# Reading an antibody interface on a DUF4351 domain, substitution by substitution

The surface this antibody covers is mostly helical, with a hydrophobic patch bordered by charged and polar side chains. It belongs to a DUF4351 domain-containing protein from Neisseriaceae. All structures and binding effects described here are computed, not measured in a laboratory.

Target sequence: MNSAEGQEALESMVGQMLAAKLKQLGAPEEVVNRTVSSLSFDDIRKCLSLTEADLKKAFAKILLA

Starting antibody Fv: VH: EVQLQESGPGLVQPSQSLSITCTVSGFSDSLYNVHWVRQSPGKGLEWLGVIKILDILYYNAAFISRLSISKDNSKSQVFFKMNSLQTNDTAIYFCVRKEINRDYHPYWGQGTLVTVSA VL: DVLMTQTPLSLPVSLGDQASISCRSSQTLLNSKGKILLEWYLQKPGQSPKLLIYKASNRFSGVPDRFSGSGSGTDFTLKISRVEAADLGVYYCFQDYSPSSTFGGGTKLEIK

A model of the two together, with the target as the first chain:
């Protein structure tokens, strides 16, 4: 119960961290929000462990589409 | 109209590698995941892996040592490679596109039969 | 990986019967956003699987209301109120929650 609430708060915080990084890369807020909202906690952790260059490459594919 | 088409080799000899291309047409939205699923007579549907947006990859633990998935968005293609095939890898292989903006509604290809035989 | 246990393996019925198929996951499928990431598929011979139910209880477009899904957390049920010939085939549950996805072992709905 309480650990589930703590986990939800952590997931929200790391999601906001990734959203901030994607916005910094120049993506429109709507695209950033849809992208991040589609990701699981594990997905977000993988993205946050990438270099900024690798994240930029992976995200650029979404912007170009 | 959304269409998915798997293109594979049909027949593969034991110990060789399998490559399948999933070509997607008719989609306008770039937010999707592509799963790979196979079906063999003895095991039903078996999930193999997924490539998600941002090139995030997950694999079924039983296959992670010999499976790789990649994509080329410029050609709307997703690639599936599996090494070291054996006869029990004989199956119909599917690609499955899930549209994130439509509650992950799945679009299944028709499947491609891969037979592993000496 | 999440284990999906589906029962029964075979479910013989007469047309018009009610049918019930069970799926149990080794861990919760309820995510932090309150969504239950469980789906039900029907596969008829020679066809690709068709989605029946998503998010445990939502019927996919075109699926008759005689199909219903229910369940929470780890225990899920697909119910068919009056089986028709078009409903025969193999049913699979599918979880799409954890870092990996898993199908259940399948349930063959067949005529007695």
């Amino acid at each position: 119960m309480n650990s589930a609430e703590g986990q939800e708060a952590l997931e929200s915080m790391v999601g906001q961290m990734l959203a901030a990084k994607l916005k910094q890369l120049g993506a429109p807020e709507e695209v950033v929000n849809r992208t991040v909202s589609s990701l699981s906690f594990d997905d977000i952790r993988k993205c946050l462990s990438l270099t900024e260059a690798d994240l930029k490459k992976a995200f650029a594919k979404i912007l170009l589409a | 109209e959304v269409q998915l088409q798997e293109s594979g080799p049909g027949l593969v000899q034991p110990s060789q590698s399998l490559s399948i291309t999933c070509t997607v047409s008719g989609f306008s939205d770039s937010l999707y995941n592509v799963h790979w699923v196979r079906q063999s007579p003895g095991k039903g549907l078996e999930w193999l892996g997924v490539i998600k947006i941002l090139d995030i990859l997950y694999y079924n633990a039983a296959f992670i040592s010999r499976l790789s998935i990649s994509k080329d968005n410029s050609k709307s293609q997703v690639f599936f490679k599996m090494n070291s095939l054996q006869t029990n890898d004989t199956a119909i292989y599917f690609c499955v596109r899930k549209e994130i903006n439509r509650d992950y509604h799945p679009y299944w290809g028709q499947g491609t039969l891969v037979t592993v035989s000496a | 990986d999440v284990l999906m246990t589906q029962t029964p393996l075979s479910l013989p019925v007469s047309l018009g019967d009610q049918a019930s198929i069970s799926c149990r996951s080794s861990q919760t499928l309820l995510n932090s956003k309150g969504k239950i990431l469980l789906e039900w598929y029907l596969q008829k011979p020679g066809q690709s699987p068709k989605l029946l139910i998503y998010k445990a209880s939502n019927r996919f477009s075109g699926v008759p209301d005689r199909f219903s899904g229910s369940g929470s957390g780890t225990d899920f049920t697909l119910k068919i109120s009056r089986v028709e010939a078009a409903d025969l085939g193999v049913y699979y549950c599918f979880q799409d929650y954890s870092p990996s996805s898993t199908f259940g072992g399948g349930t063959k709905l067949e005529i007695k």

Numbering runs sequentially along each chain. Antibody residues are marked VH or VL, and unmarked residues belong to the target. Each candidate is built on, and compared with, the template, meaning the best design so far.

## 1. What does VH Val34→Glu do in CDR-H1?

Prediction: The substitution is neutral. Neither side chain keeps a steady contact with the target, so the new charge has no partner there. The starting design remains the template.

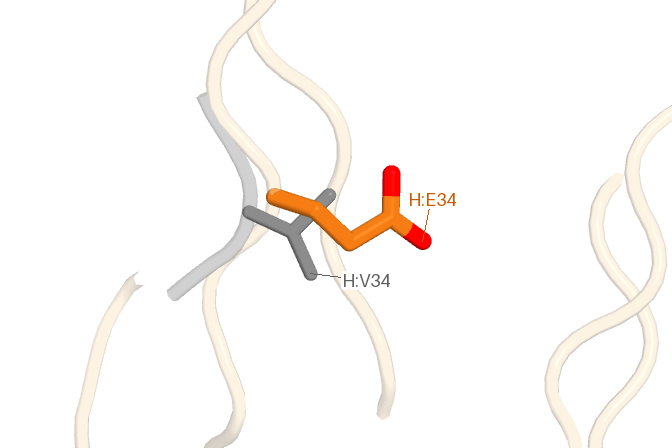
VH Val34→Glu, with no target residue in range; close-ups show old side chains in gray, new ones in orange and target residues in blue. The close-ups each come from a single predicted structure, whose polar contacts are dashed; the text goes by what most predictions agree on, which may be fewer bonds.

## 2. How does CDR-H2 take VH Lys52→Ser + Asp55→Trp + Leu57→Phe?

Prediction: The complex is strongly destabilized, and no reliable pose emerges. In the template, VH Lys52 forms a salt bridge with Asp43, VH Asp55 forms one with Lys61, and VH Leu57 makes a backbone hydrogen bond with Lys46. Removing both charges while adding bulk may be responsible, but the effects cannot be separated.

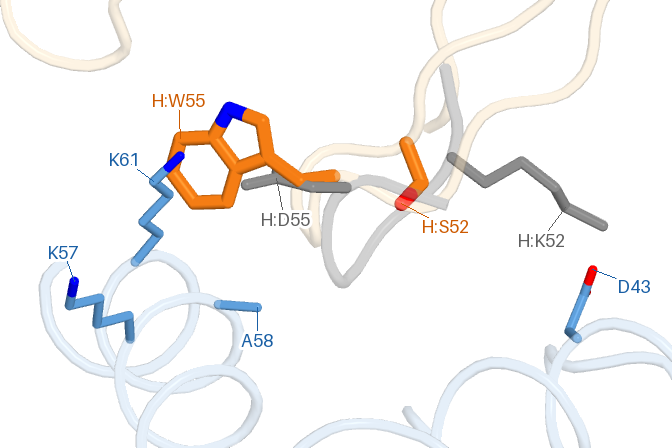
VH Lys52→Ser and Asp55→Trp, laid onto the template's pose near Asp43, Ala58 and Lys61.

## 3. What follows from VH Tyr58→Lys in CDR-H2?

Prediction: Affinity falls sharply. VH Tyr58 hydrogen-bonds to the side chain and backbone of Asp43 and packs against Asp43 and Lys46. Lysine could in principle pair with the aspartate, yet the model finds no convincing placement, suggesting that charge cannot replace the ring and hydroxyl.

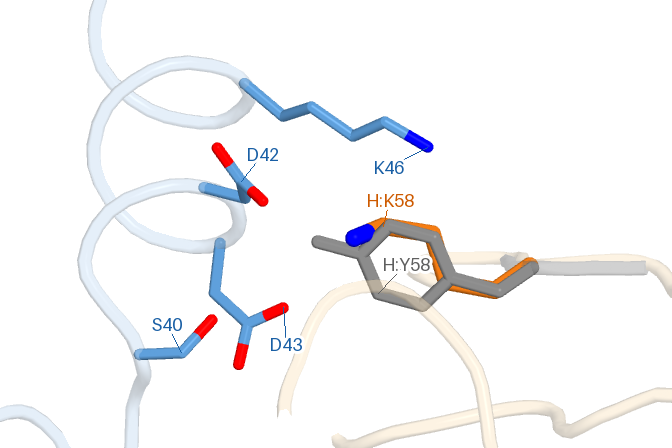
VH Tyr58→Lys, overlaid on the template's pose beside Asp42, Asp43 and Lys46.

## 4. Does VL Ser32→Gly in CDR-L1 matter?

Prediction: Binding is essentially unchanged. The serine's hydrogen bond to Glu11 disappears, and glycine only grazes Glu8. That bond appears dispensable, and the template stays.

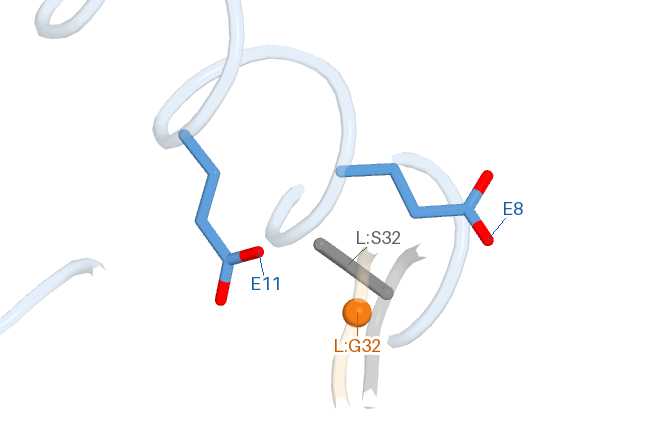
VL Ser32→Gly with Glu8 and Glu11.

## 5. What about VH Asp55→Lys in CDR-H2?

Prediction: The charge reversal is highly deleterious, leaving the binding geometry uncertain. Aspartate pairs with Lys61, whereas lysine would bring two positive charges together. Repulsion is a plausible cause.

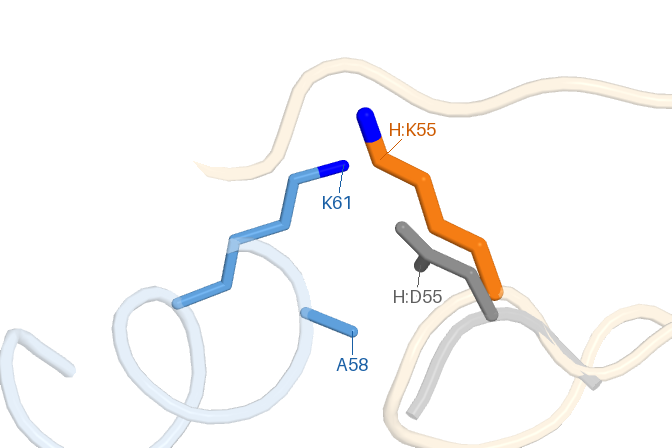
VH Asp55→Lys, laid onto the template's pose near Ala58 and Lys61.

## 6. How does VL Pro99→Asn fare in CDR-L3?

Prediction: The effect is neutral, so proline stays. Packing against Asp42 becomes a hydrogen bond to it, and VH Asn73 gains a backbone hydrogen bond with Lys61. Meanwhile, VH Ser30 leaves Ala65, VH Leu54 leaves Ile62, and the bridge from VH Asp55 to Lys61 opens. That bridge can evidently be traded away, so lysine at VH position 55 probably does more harm than simply removing it.

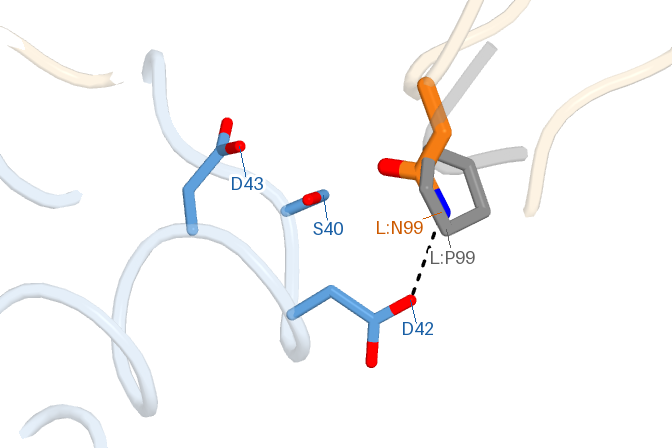
VL Pro99→Asn beside Ser40, Asp42 and Asp43.

## 7. What comes of VH Tyr58→Gly + VH Tyr104→His + VL Pro99→Leu?

Prediction: Binding is greatly reduced, with no dependable pose. The original residues engage Asp43 and Lys46, the Ser38 backbone, and Asp42, respectively. Given candidate 3, losing VH Tyr58 is a likely contributor, though the other two substitutions may share the blame.

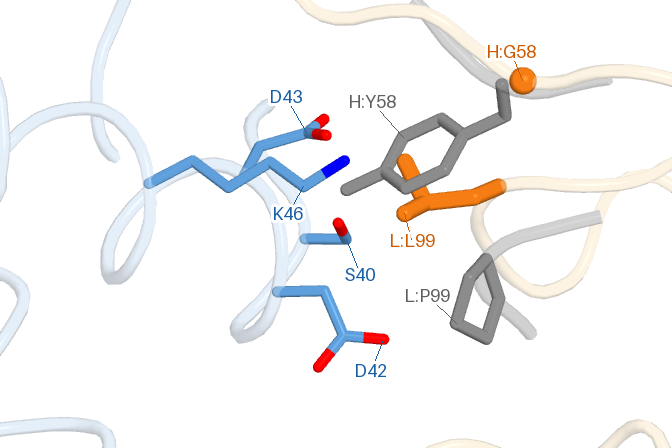
VH Tyr58→Gly and VL Pro99→Leu near Asp42, Asp43 and Lys46.

## 8. What is the effect of VH Ile56→Tyr in CDR-H2?

Prediction: It severely destabilizes the complex. Isoleucine rests against Asp43 and Cys47, while the tyrosine variant cannot be placed with confidence. The space may be too tight for an aromatic ring.

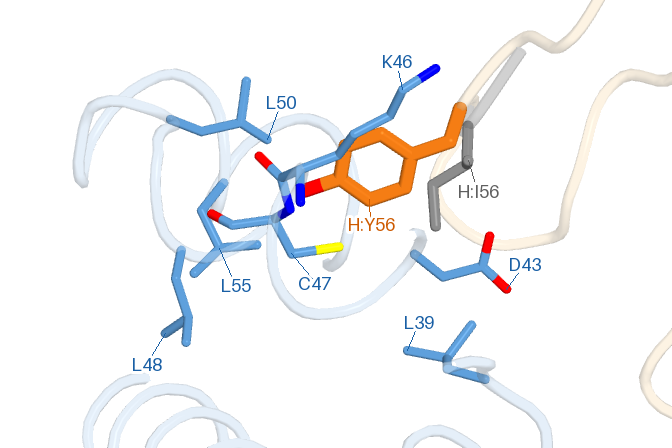
VH Ile56→Tyr, overlaid on the template's pose among Leu39, Asp43, Lys46, Cys47 and Leu50.

## 9. And VH Leu54→Phe + Ile56→Val + Asn101→Phe?

Prediction: Affinity drops steeply, and the pose becomes unreliable. In the template, VH Leu54 nestles among Thr35, Cys47, Ala58, Phe59 and Ile62, VH Ile56 sits beside it, and VH Asn101 in CDR-H3 just brushes Arg34. Phenylalanine might overfill the leucine's pocket, but no substitution is tested alone here.

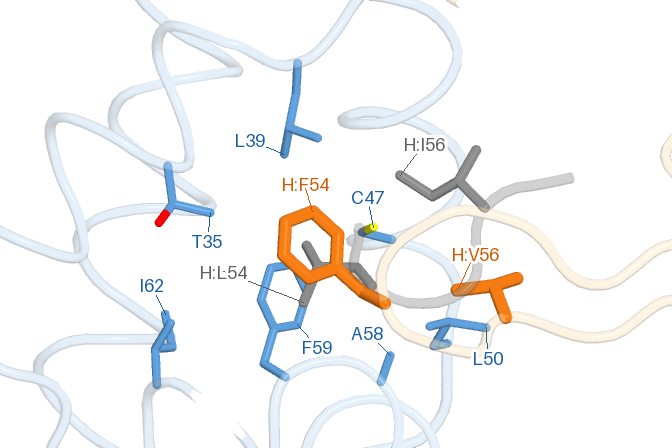
VH Leu54→Phe and Ile56→Val with Thr35, Leu39, Cys47, Phe59 and Ile62.

## 10. What does VH Glu99→Pro do in CDR-H3?

Prediction: Binding is improved, and this candidate becomes the template. Neither residue touches the target steadily, but new packing appears elsewhere: VH Ile53 on Ile62, VH Ile56 on Leu39, and VH Ile100 on Arg34. Proline restricts the backbone, so it may help by holding the loop in a favorable shape.

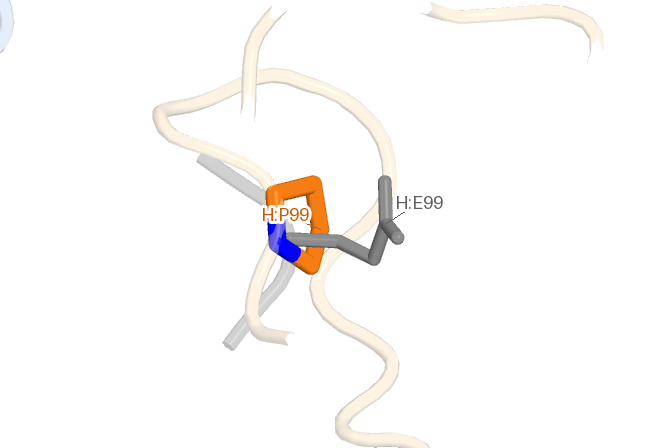
VH Glu99→Pro, with no target residue close enough to draw.

## 11. Does VL Ser98→Asp in CDR-L3 make a difference?

Prediction: Affinity holds about level, and serine is retained. Where serine only skims Ser40 and Asp43, aspartate packs against and hydrogen-bonds to Ser40. It also brings negative charge close to Asp43, which may cancel the gain.

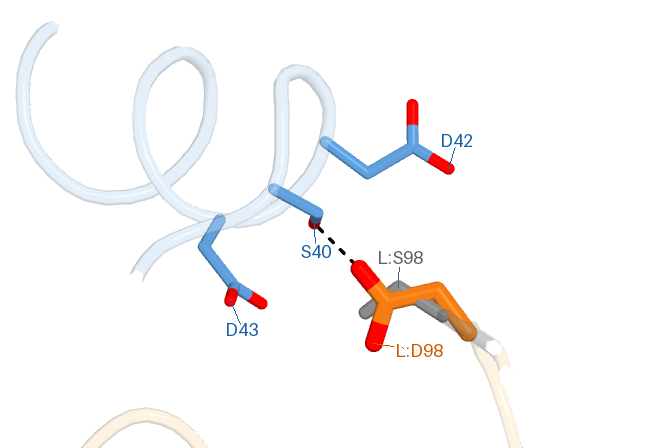
VL Ser98→Asp near Ser40, Asp42 and Asp43.

## 12. How does VH Asp29→Gly + VH Ile56→Leu + VL Ser32→Gly fare?

Prediction: The combination is strongly deleterious and yields no trustworthy pose. It removes the salt bridge from VH Asp29 in CDR-H1 to Arg34, reshapes the side chain lying against Leu39, Asp43 and Cys47, and drops the hydrogen bond to Glu11. The VL substitution alone was neutral earlier, so suspicion falls on the VH pair.

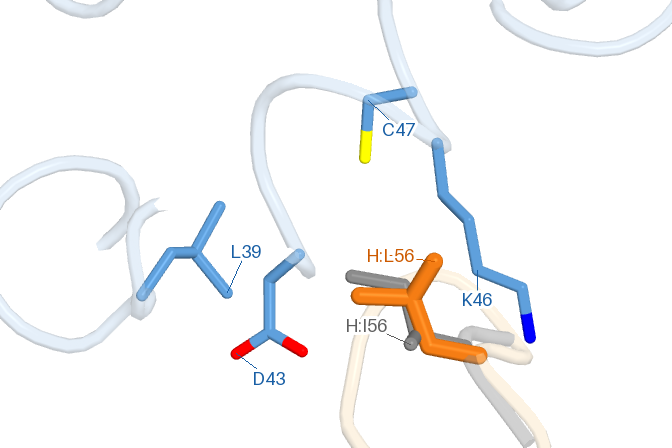
VH Ile56→Leu among Leu39, Asp43, Lys46 and Cys47.

## 13. What follows from VH Ser30→Pro in CDR-H1?

Prediction: The complex is stabilized, and the proline is carried forward. Serine packs against Ala65, whereas proline meets Ile62. Framework residue VH Asn73 exchanges packing on Lys61 for a hydrogen bond to the Ala58 backbone, and VH Ile53 loses touch with Ile62. A rigid, nonpolar ring plausibly suits this hydrophobic edge.

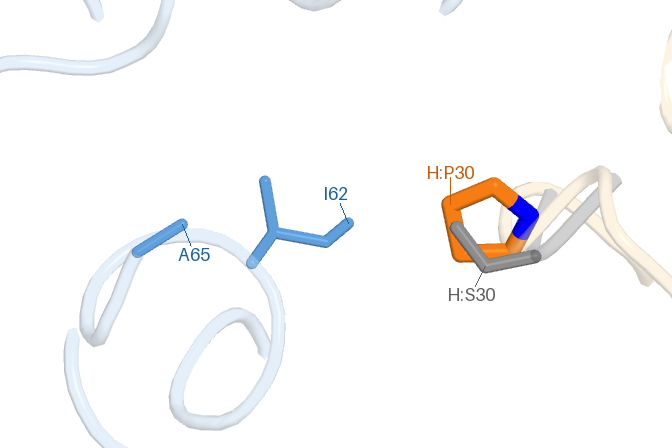
VH Ser30→Pro with Ile62 and Ala65.

## 14. What about VH Leu31→Asp + VH Asp55→Tyr + VL Pro99→Arg?

Prediction: Binding is much reduced, and no clear pose is found. In this template, VH Leu31 packs against Val31 and Arg34, VH Asp55 against Ala58, and VL Pro99 against Asp42. Two of the new side chains could complement nearby charges, but lost nonpolar packing or added bulk may outweigh that.

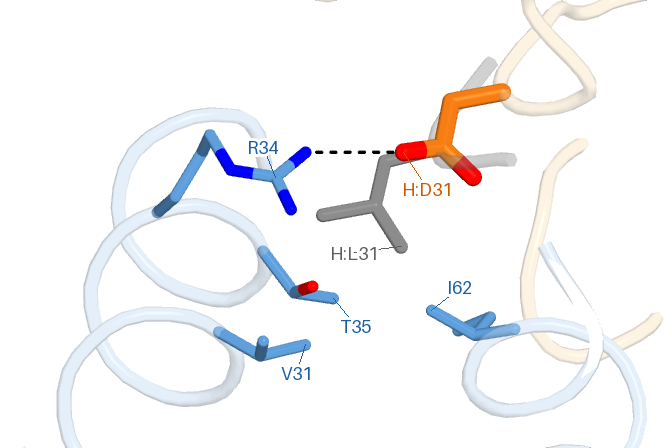
VH Leu31→Asp near Val31, Arg34, Thr35 and Ile62.

## 15. How does the interface take VH Leu31→Pro + Asp55→Phe + Asn101→Gly?

Prediction: Affinity falls a long way, with the antibody's placement unresolved. Besides altering the contacts at VH positions 31 and 55, this removes the side chain of VH Asn101, which now hydrogen-bonds to Arg34 and Ser37. An aromatic residue at VH position 55 again accompanies a large loss, though it is never tested alone.

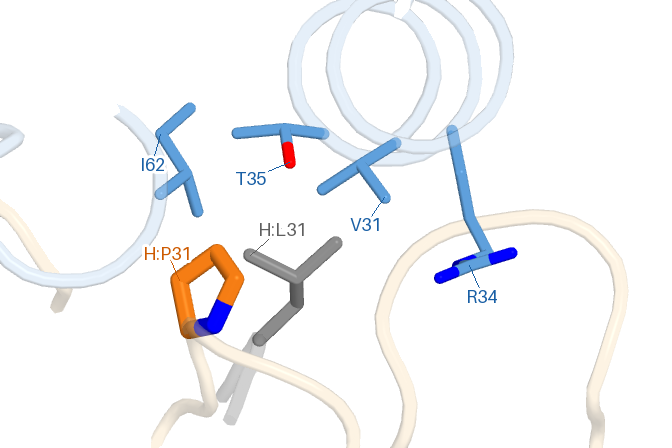
VH Leu31→Pro near Val31, Arg34, Thr35 and Ile62.

## 16. What does VH Leu31→Tyr do in CDR-H1?

Prediction: It is neutral and is not adopted. Tyrosine keeps Arg34, gives up Val31, packs against Thr35 and Ile62, and hydrogen-bonds to Thr35. VH Pro30 reaches Ala65, and VH Ile53 shifts from Thr35 to Leu39 and Ile62. Hydrogen bonds from VH Asn73 to Ala58 and VH Ser76 to Lys61 are lost, perhaps offsetting the gains.

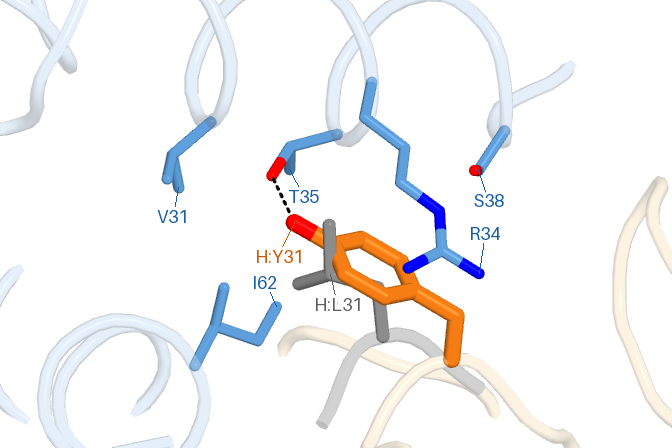
VH Leu31→Tyr among Val31, Arg34, Thr35 and Ile62.

## 17. What comes of VH Leu31→Tyr + VH Ile56→Val + VL Lys35→Glu?

Prediction: Affinity rises, and all three substitutions enter the template. The tyrosine and its surroundings behave as in candidate 16. The smaller valine keeps Asp43 but loses Cys47, while VL position 35 in CDR-L1 has no steady target contact before or after. Since tyrosine alone is neutral, the gain seems to need one or both of the other substitutions, but the contacts do not explain it.

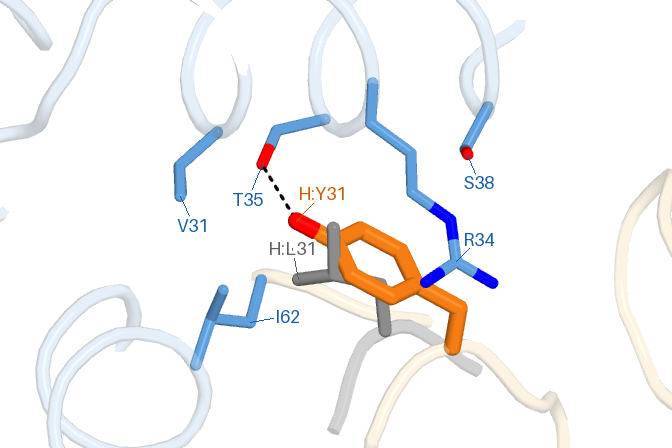
VH Leu31→Tyr with Arg34, Thr35, Ser38 and Ile62.

## 18. Does VH Arg102→Asp in CDR-H3 matter?

Prediction: Binding is about the same, so arginine stays. It packs against Arg34 despite their like charges, whereas aspartate makes no lasting contact. Relief of repulsion may balance the lost packing. New contacts from VH Ile53 to Thr35, VH Leu54 to Ile62 and VH Asp55 to Lys61 bring no net benefit.

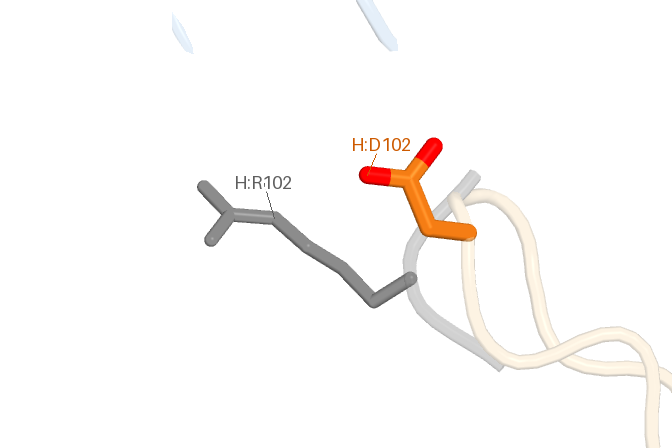
VH Arg102→Asp, with the earlier binder laid onto the new pose and no target residue in range.

## What this target wants from a binder

The best design is candidate 17, carrying VH Ser30→Pro + Leu31→Tyr + Ile56→Val + Glu99→Pro and VL Lys35→Glu. Its predicted binding is greatly improved over the start, although the modelled interface is only moderately confident.

Final sequence: VH: EVQLQESGPGLVQPSQSLSITCTVSGFSDPYYNVHWVRQSPGKGLEWLGVIKILDVLYYNAAFISRLSISKDNSKSQVFFKMNSLQTNDTAIYFCVRKPINRDYHPYWGQGTLVTVSA VL: DVLMTQTPLSLPVSLGDQASISCRSSQTLLNSKGEILLEWYLQKPGQSPKLLIYKASNRFSGVPDRFSGSGSGTDFTLKISRVEAADLGVYYCFQDYSPSSTFGGGTKLEIK

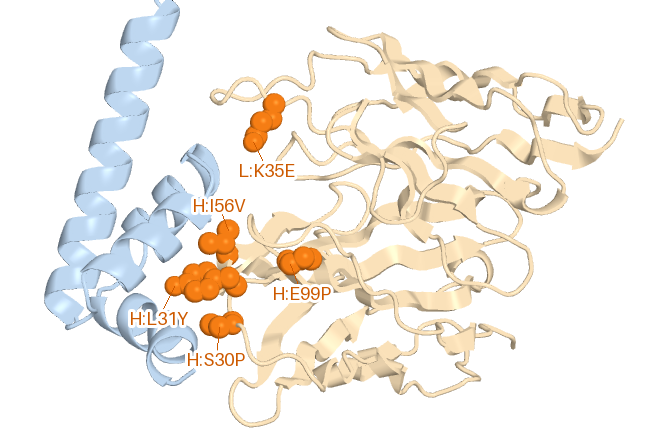
The final complex, with the target in pale blue, the binder in pale orange and the substituted side chains as orange spheres.

The predictions favor an interface carried by VH, especially CDR-H2. Aliphatic side chains suit its center: VH Ile53 and Leu54 cover the patch formed by Leu39, Cys47, Phe59 and Ile62, with a compact, branched valine or isoleucine at VH position 56. Around them, VH Tyr58 and Lys52 hold Asp43, while VH Asp55 and Asp29 complement Lys61 and Arg34. Of these contacts, single substitutions support VH positions 55, 56 and 58 most directly.

The predictions also favor proline at VH positions 30 and 99, possibly for loop shape, and accept leucine or tyrosine at VH position 31. The VL substitutions tested alone make little difference. They argue against lysine at VH positions 55 or 58 and tyrosine at VH position 56 and, less conclusively, against aromatic rings at VH positions 54 and 55.